# Minibinder mutations against a bacterial DUF3261 domain-containing protein

Target sequence: MFRLSFCLCVLLVGCATQAPPAPVAAADTLPPLRLSPASLGRSLSLQQRLTFLADGRQRSVEALLEADPQQVQLLVLAMGQTGSRLRWDGQTLQEQRAAWLPPQVQGARVLDDLQLSLWPAPAIQAALPAGWQLQADGDHRVLSHDGQPRWTMQRLAADTIRLDNLVQGYQLTIETAAEAVPSDVPAQ

Starting binder sequence: MKKFNRKFYKRIFKNLKKFFKGYMDEEDEKELKEAEEYLNSDEYDSESMLEIFAFLLGKLYFKKYFLN

Co-folded model of the target and the binder:
Amino acid sequence: MFRLSFCLCVLLVGCATQAPPAPVAAADTLPPLRLSPASLGRSLSLQQRLTFLADGRQRSVEALLEADPQQVQLLVLAMGQTGSRLRWDGQTLQEQRAAWLPPQVQGARVLDDLQLSLWPAPAIQAALPAGWQLQADGDHRVLSHDGQPRWTMQRLAADTIRLDNLVQGYQLTIETAAEAVPSDVPAQ
Amino acid sequence: MKKFNRKFYKRIFKNLKKFFKGYMDEEDEKELKEAEEYLNSDEYDSESMLEIFAFLLGKLYFKKYFLN
């Protein structure tokens, strides 16, 4: 369900291209990661531009992320309008979607990518099912299944990361608009 | 669903001003100022603020990435 929806966001943009790979291994899907809000270990308020690239086609949306120990809220904006609004409180994921938003745009996948990029690596590793490992340093993350990379992230600049979903076949560039200053609001 | 509060919008307005500096004309700056005044007013409503905010972000991102 999740993979199909996110693949459609990516694959339908490039529908004149190659078919998805046939399922050949137990790791043909990424584990659903709904990390607890508290496991972030801090509060965040981020304004981001998300640029998806799949099969040579590119789509950009904006995202506002607010996270604290009790919940994560994600707002996906497109063309100056609210497209999807999610609230994750550690137990229930609620979504309100605008009728015009294509079904292929899946806020839950965006939330998972953001958590993999932003949550502390130990919190991610503790939540992974058997057979999955995260290797992380300050600029890179690699999520693997039985030693085979399935999702990667690298920091391109202080405000820019790029991730590759190797299972679903897309690249996502995340540009964060914060120009340095969480200073007015305690993050903890 | 819990609504975004004023604190969130105030932080984002501060970031927005910095991020889009140089891409706003006088009308954009006036609209931004008016939106900020609404945020601080007794007539503030979080959902109305969100709609105003989405419109401003969409326009300014378009100017930054497509019009110079």

All structures and outcomes described here are computed predictions and have not been verified by experiment.

## Phe8Gln and Glu47Trp

With Phe8Gln and Glu47Trp, the design scores far below the starting binder, which is the initial reference and remains so. In the reference, Phe8 in helix 1 rests against target Ser45, Leu64 and Glu66, while Glu47 in helix 3 forms a salt bridge with target Arg85. The mutant cannot be placed reliably on the target. Loss of the ring, the charge pair or both may be responsible.

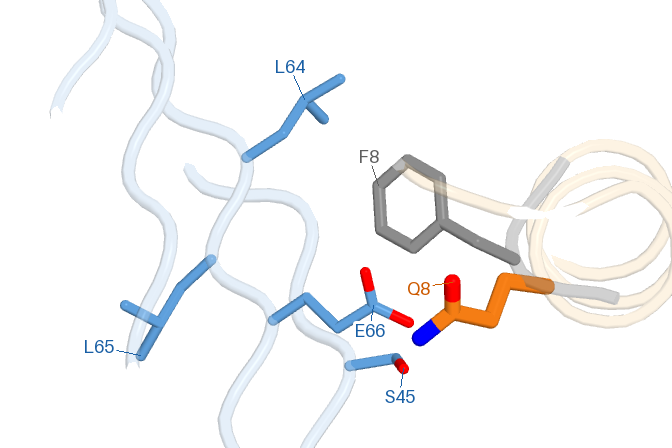
Phe8Gln is overlaid on the reference pose beside target Ser45, Leu64, Leu65 and Glu66, with the old side chain gray, the new one orange and target residues blue. Dashes in these pictures mark polar contacts in a single prediction; the description keeps to bonds found in a majority of the models.

## Asn5Ser and Phe53Leu

Asn5Ser and Phe53Leu together are predicted to be highly beneficial, and this design becomes the reference. Asn5, in the binder's N-terminal loop, has no consistent partner, whereas Ser5 hydrogen-bonds to target Glu66. In helix 3, Leu53 keeps the contact that Phe53 makes with target Leu64. Binder Phe4 also gains contact with target Arg85, and binder Leu57 with target Leu77. The hydroxyl may anchor the loop and the smaller leucine may help the helix settle, but their contributions cannot be separated.

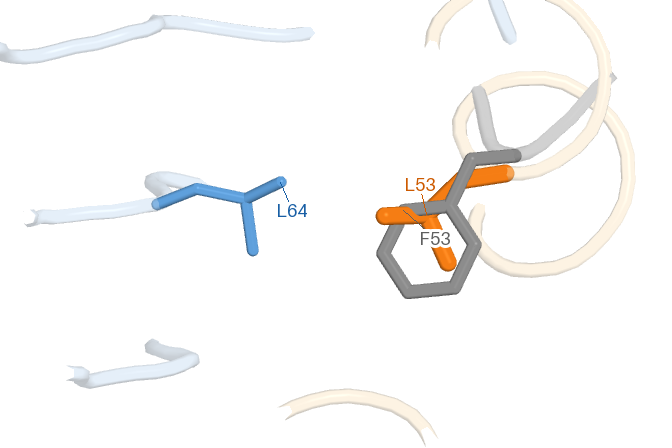
Phe53Leu is shown beside target Leu64.

## Phe20Ser

Phe20Ser has a large negative predicted effect and is not kept. Phe20, in helix 1, only grazes target Gln47, and serine makes no lasting contact. So small a change at the interface does not explain the result. The ring may instead support the binder's own fold.

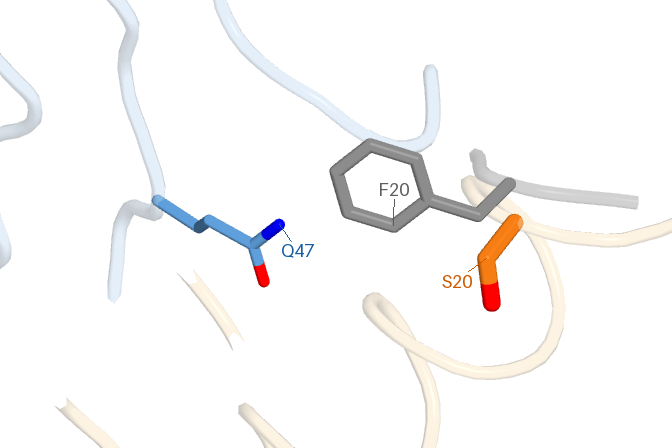
Phe20Ser is shown near target Gln47.

## Lys2Ser

The Lys2Ser design is expected to be a stronger binder and becomes the reference. This loop position keeps its backbone hydrogen bond to target Arg85, and serine adds hydrogen bonds to target Gln71 and Arg87. The backbones of binder Lys3 and Ser5 now bond to target Gln73 and Glu66, respectively, although binder Leu57 loses contact with target Leu77. A small, neutral hydroxyl plausibly sits more comfortably near two arginines than a long, positively charged lysine.

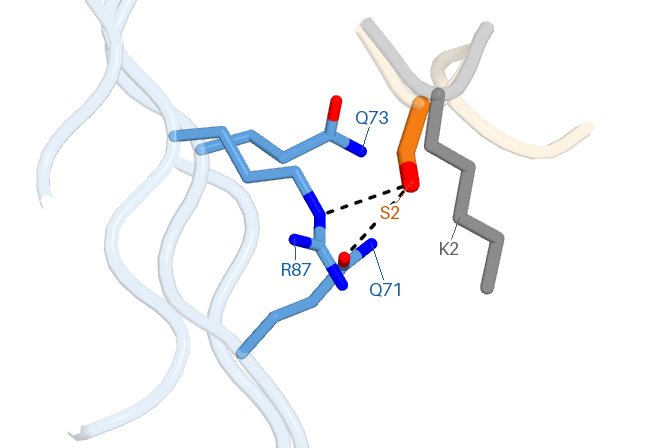
Lys2Ser is shown with target Gln71, Gln73 and Arg87.

## Phe4Arg and Tyr65Trp

Combining Phe4Arg with Tyr65Trp is predicted to be severely damaging, so the reference stands. Loop residue Phe4 normally lies against target Glu66, Gln73 and Leu75. Tyr65, in helix 3, leans on target Arg49 and hydrogen-bonds to target Glu175. No dependable arrangement emerges for the mutant complex. A charged arginine may be ill suited to the partly nonpolar site of Phe4, though the bulkier tryptophan could also contribute.

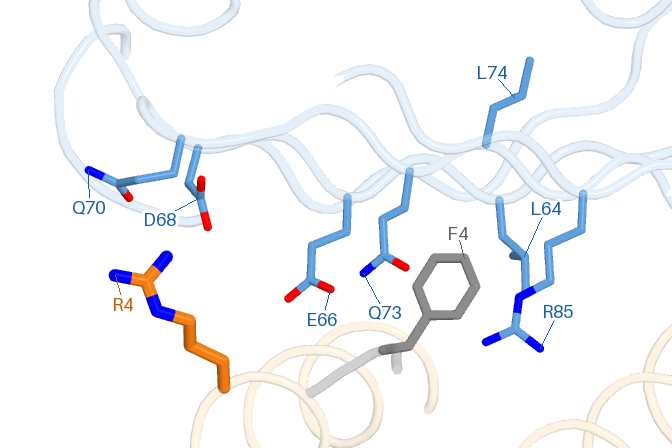
Phe4Arg is overlaid on the reference pose among target residues including Leu64, Glu66, Gln73 and Arg85.

## Ser2Val and Leu57Tyr

The design carrying Ser2Val and Leu57Tyr scores below the reference and is set aside. Lacking a hydroxyl, Val2 loses the hydrogen bonds to target Gln71 and Arg87. It instead touches target Arg85, Arg87 and Gln94, with backbone bonds to Arg85 and Gln96. In helix 3, Leu57 contacts target Gln47 and Leu64, whereas Tyr57 hydrogen-bonds to Gln47 and meets Glu62, Leu64 and Leu77. The binder shifts, and its Met1 loses contact with target Arg85, Arg87 and Gln94. Either mutation could drive this rearrangement.

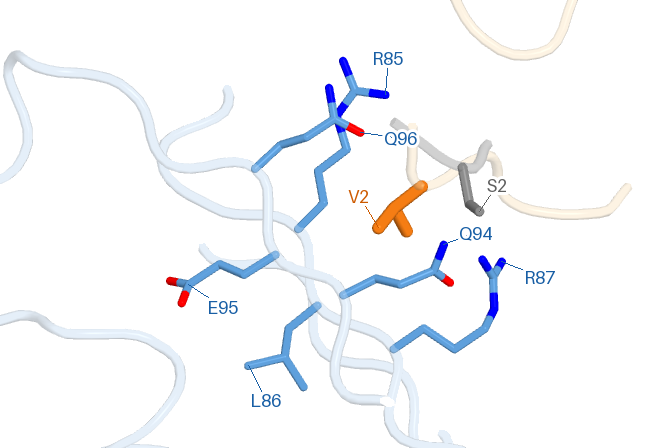
Ser2Val is shown near target Arg85, Arg87, Gln94 and Gln96, with the old binder overlaid on the new pose.

## Phe4Tyr

Phe4Tyr is predicted to be deleterious, and phenylalanine stays. Where Phe4 sits firmly against target Glu66, Gln73 and Leu75, tyrosine only skims Gln73, Leu74, Leu75 and Arg85. Binder Ser2 loses its hydrogen bond to target Gln71, and the backbone bonds from binder Lys3 and Ser5 disappear. Gains elsewhere, including a salt bridge from binder Arg11 to target Glu66, do not compensate. The extra hydroxyl seems to fit poorly and unsettle the loop.

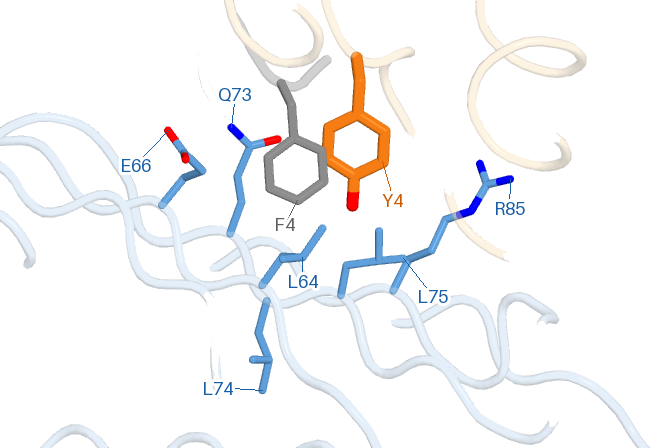
Phe4Tyr is shown among target Leu64, Glu66, Gln73, Leu74, Leu75 and Arg85.

## Leu16Ile

Leu16Ile is predicted to be neutral, leaving the reference unchanged. Both isomers make only marginal contact with target Gln47 from helix 1, which may be why moving the side-chain branch matters little. Binder Leu53 loses contact with target Leu64 at no evident cost.

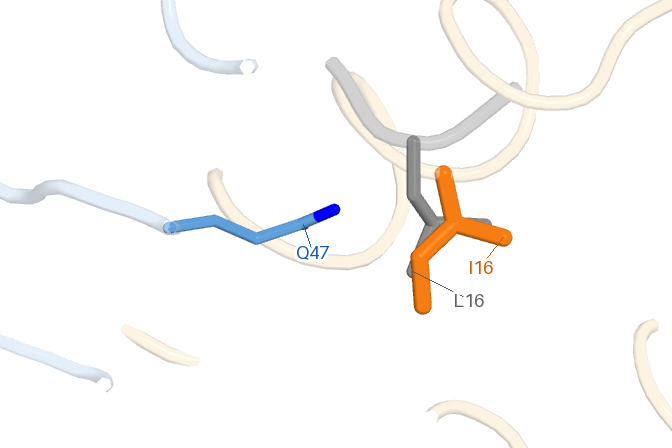
Leu16Ile is shown near target Gln47.

## Met1Trp and Tyr65Asp

Met1Trp paired with Tyr65Asp is predicted to be advantageous, and both enter the reference. At the N-terminus, Trp1 covers the same target residues as methionine (Arg85, Arg87, Gln94, Glu95 and Gln96) and adds Leu86. Asp65 gives up tyrosine's hydrogen bond to target Glu175 but forms a salt bridge with target Arg49. In helix 1, Ile12 gains contact with target Leu46, and Leu16 settles against target Gln47. Either the broader ring or the complementary charge could account for the gain.

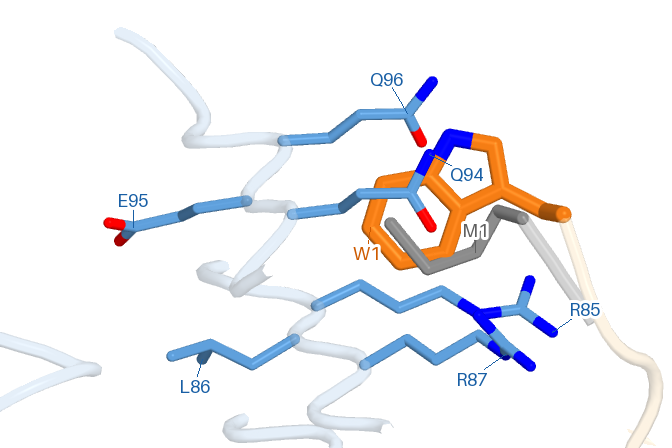
Met1Trp is shown against target Arg85, Leu86, Arg87, Gln94, Glu95 and Gln96.

## Gly58Leu

With Gly58Leu, the design is expected to be a weaker binder and is not retained. Gly58, in helix 3, hardly reaches the target loop at Met79 and Gly80, while leucine presses against both. Binder Ala54 gains contact with target Leu77, but binder Phe19 loses target Glu175. The branched side chain may be awkward to accommodate here, despite the added contact.

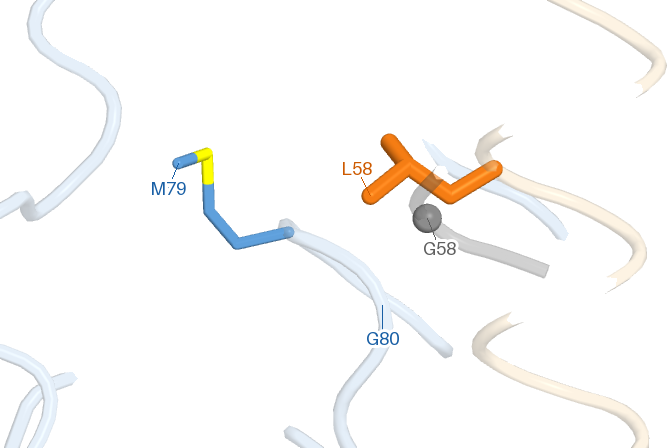
Gly58Leu is shown beside target Met79 and Gly80.

## Gly58Met

Gly58Met scores about level with the reference, which keeps its glycine. Methionine also reaches target Met79 and Gly80, while binder Lys18 and Ala54 gain contacts with target Ala178 and Leu77, respectively. Its flexible, unbranched chain may adapt more easily than leucine, but filling this space brings no predicted benefit.

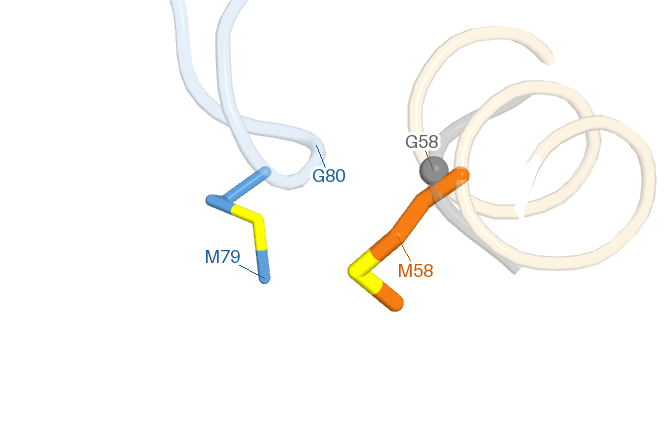
Gly58Met is shown beside target Met79 and Gly80.

## Leu50Val and Phe55Leu

For Leu50Val with Phe55Leu, both in helix 3, the predicted effect is strongly negative, and neither is kept. Their own contacts offer little explanation: position 50 still meets target Leu75, and position 55 still only brushes target Gly80. Elsewhere, binder Ser2 switches its hydrogen bond from target Gln71 to Gln73, and binder Leu16 and Phe19 lose target Gln47 and Glu175, respectively. Shrinking two hydrophobic side chains may disturb how the helices fit together.

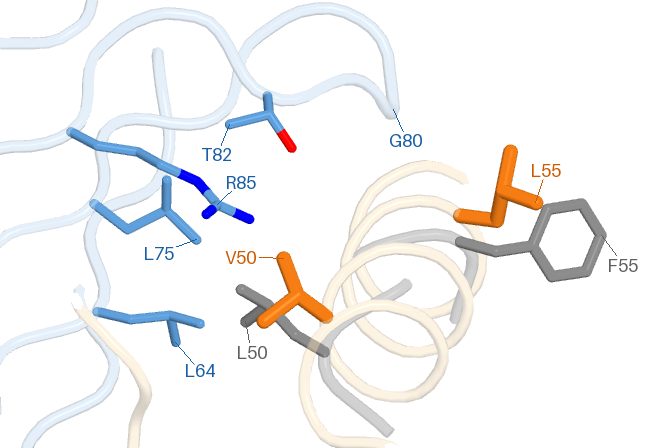
Leu50Val and Phe55Leu are shown with target Leu64, Leu75, Gly80, Thr82 and Arg85.

## Trp1Tyr

Trp1Tyr is predicted to be tolerated, with no gain, so tryptophan stays. Of the broad target patch under Trp1, tyrosine retains only Gln96. Since the outcome hardly changes, extensive coverage by the first residue appears dispensable.

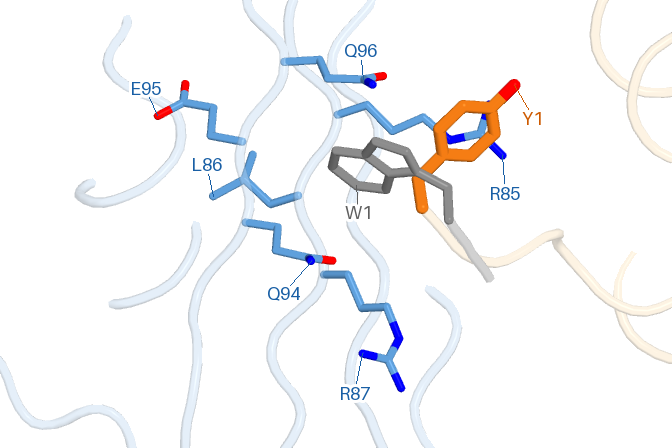
Trp1Tyr is shown near target Arg85, Leu86, Arg87, Gln94, Glu95 and Gln96.

## Phe8Thr and Ile12Asn

Together, Phe8Thr and Ile12Asn score far below the reference and are dropped. Phe8 spans target Ser45, Leu64, Leu65 and Glu66, but threonine reaches only Glu66. Ile12 lies against target Leu46 and Gln47, whereas asparagine hydrogen-bonds to Gln47 and Glu66. The binder's loop also loses its bond from Ser2 to target Gln71 and that from Lys3 to target Gln73. New polar contacts apparently cannot replace this hydrophobic face of helix 1, though each mutation's share is unknown.

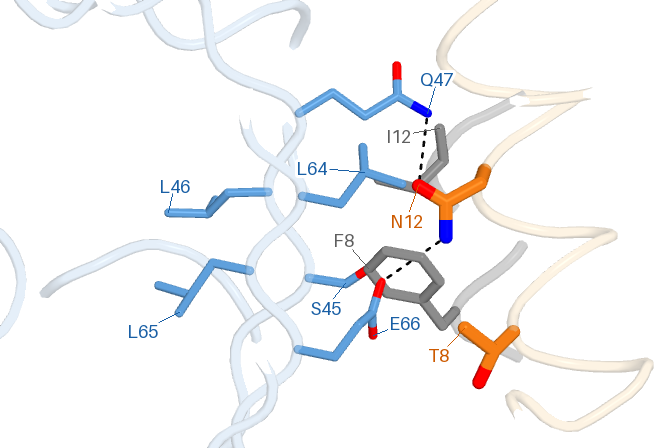
Phe8Thr and Ile12Asn are shown with target Ser45, Leu46, Gln47, Leu64, Leu65 and Glu66.

## Phe8Arg

Phe8Arg is predicted to be highly deleterious, and the reference is unchanged. Arginine forms a salt bridge with target Glu66 but gives up Ser45, Leu64 and Leu65. Binder Trp1 also loses target Arg87, Gln94 and Gln96. This single mutation suggests that a broad nonpolar ring is worth more here than a charge pair, consistent with the designs containing Gln8 and Thr8.

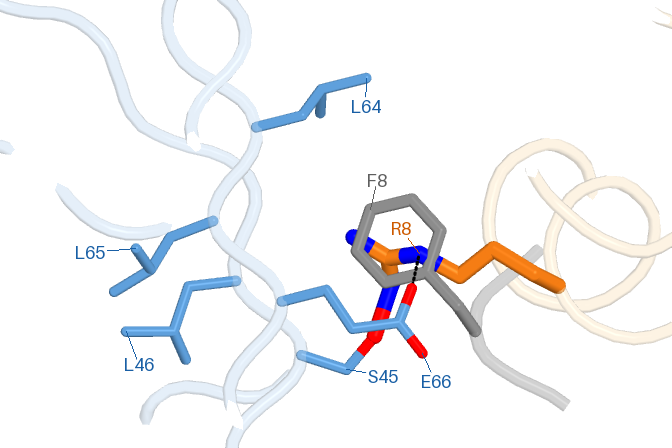
Phe8Arg is shown with target Ser45, Leu46, Leu64, Leu65 and Glu66.

## Trp1Met and Phe19His

The combination of Trp1Met and Phe19His is predicted to be neutral and is not carried forward. Met1 keeps all of tryptophan's target contacts except Leu86. In helix 1, His19 keeps target Ala177 but loses Glu175. Both positions seem permissive, unless opposing effects cancel. This hints that Asp65 contributes to the earlier gain, but does not isolate it.

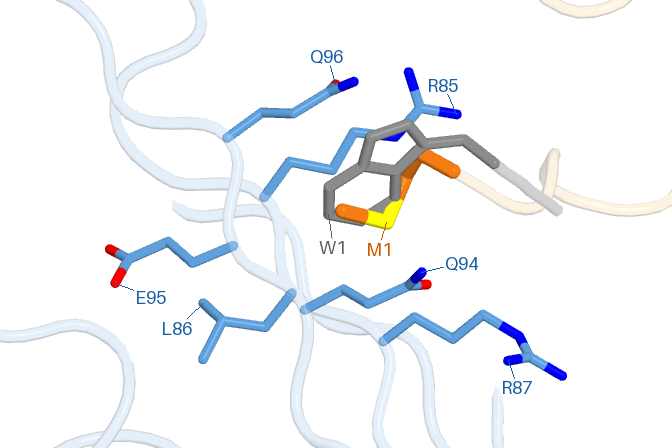
Trp1Met is shown against target Arg85, Leu86, Arg87, Gln94, Glu95 and Gln96.

## Phe4Gln

The Phe4Gln design is expected to be a much weaker binder and is not adopted. In the reference, Phe4 nestles among target Leu64, Glu66, Gln73, Leu75 and Arg85. With glutamine, the binder's placement becomes uncertain. A flexible amide probably cannot reproduce the ring's fit against the two leucines.

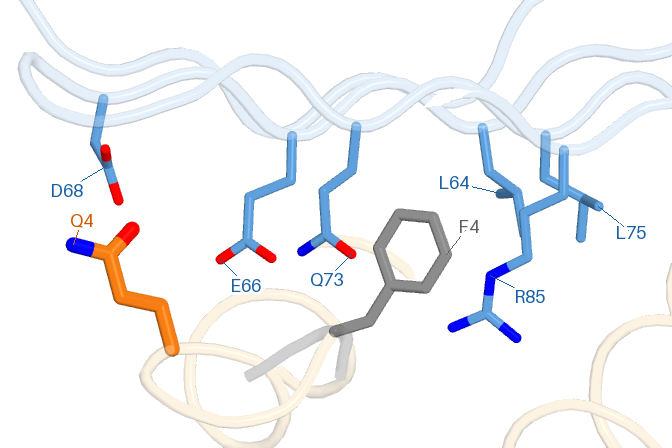
Phe4Gln is overlaid on the reference pose among target Leu64, Glu66, Asp68, Gln73, Leu75 and Arg85.

## Met1Trp, Lys2Ser, Asn5Ser, Phe53Leu and Tyr65Asp

The best design overall carries these five mutations and scores far above the starting binder, with a confidently predicted interface.

Final binder sequence: WSKFSRKFYKRIFKNLKKFFKGYMDEEDEKELKEAEEYLNSDEYDSESMLEILAFLLGKLYFKKDFLN

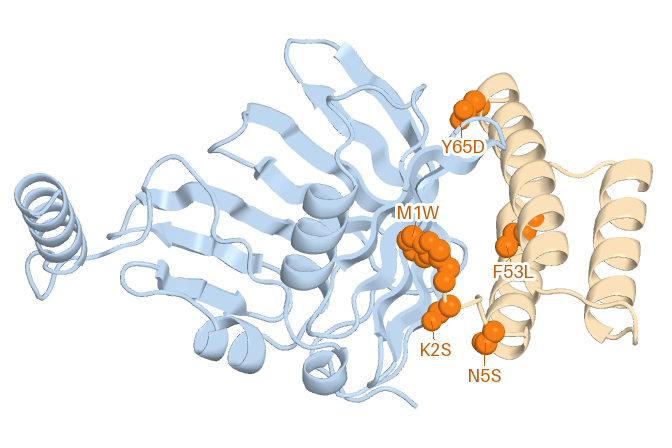
The final complex is shown with the target pale blue, the binder pale orange and side chains that differ from the start as orange spheres.

The predictions favor phenylalanine at binder positions 4 and 8, covering the target strands around Leu64, Glu66 and Leu75. They also favor small hydrogen-bonding residues in the loop: Ser2 facing target Gln71 and, less certainly, Ser5 facing target Glu66. Binder Ile12, Leu50, Leu53 and Leu57 supply aliphatic contacts, Tyr61 hydrogen-bonds to target Gln47, and the binder's acidic Glu47 and Asp65 pair with target Arg85 and Arg49, although none of these is varied alone.

Binder positions 1, 16 and 19 appear to allow some variation, and position 58 accepts glycine or methionine more readily than leucine. The predictions disfavor polar or charged replacements at positions 4 and 8, even tyrosine at 4, as well as serine at 20 and the joint shrinking of Leu50 and Phe55.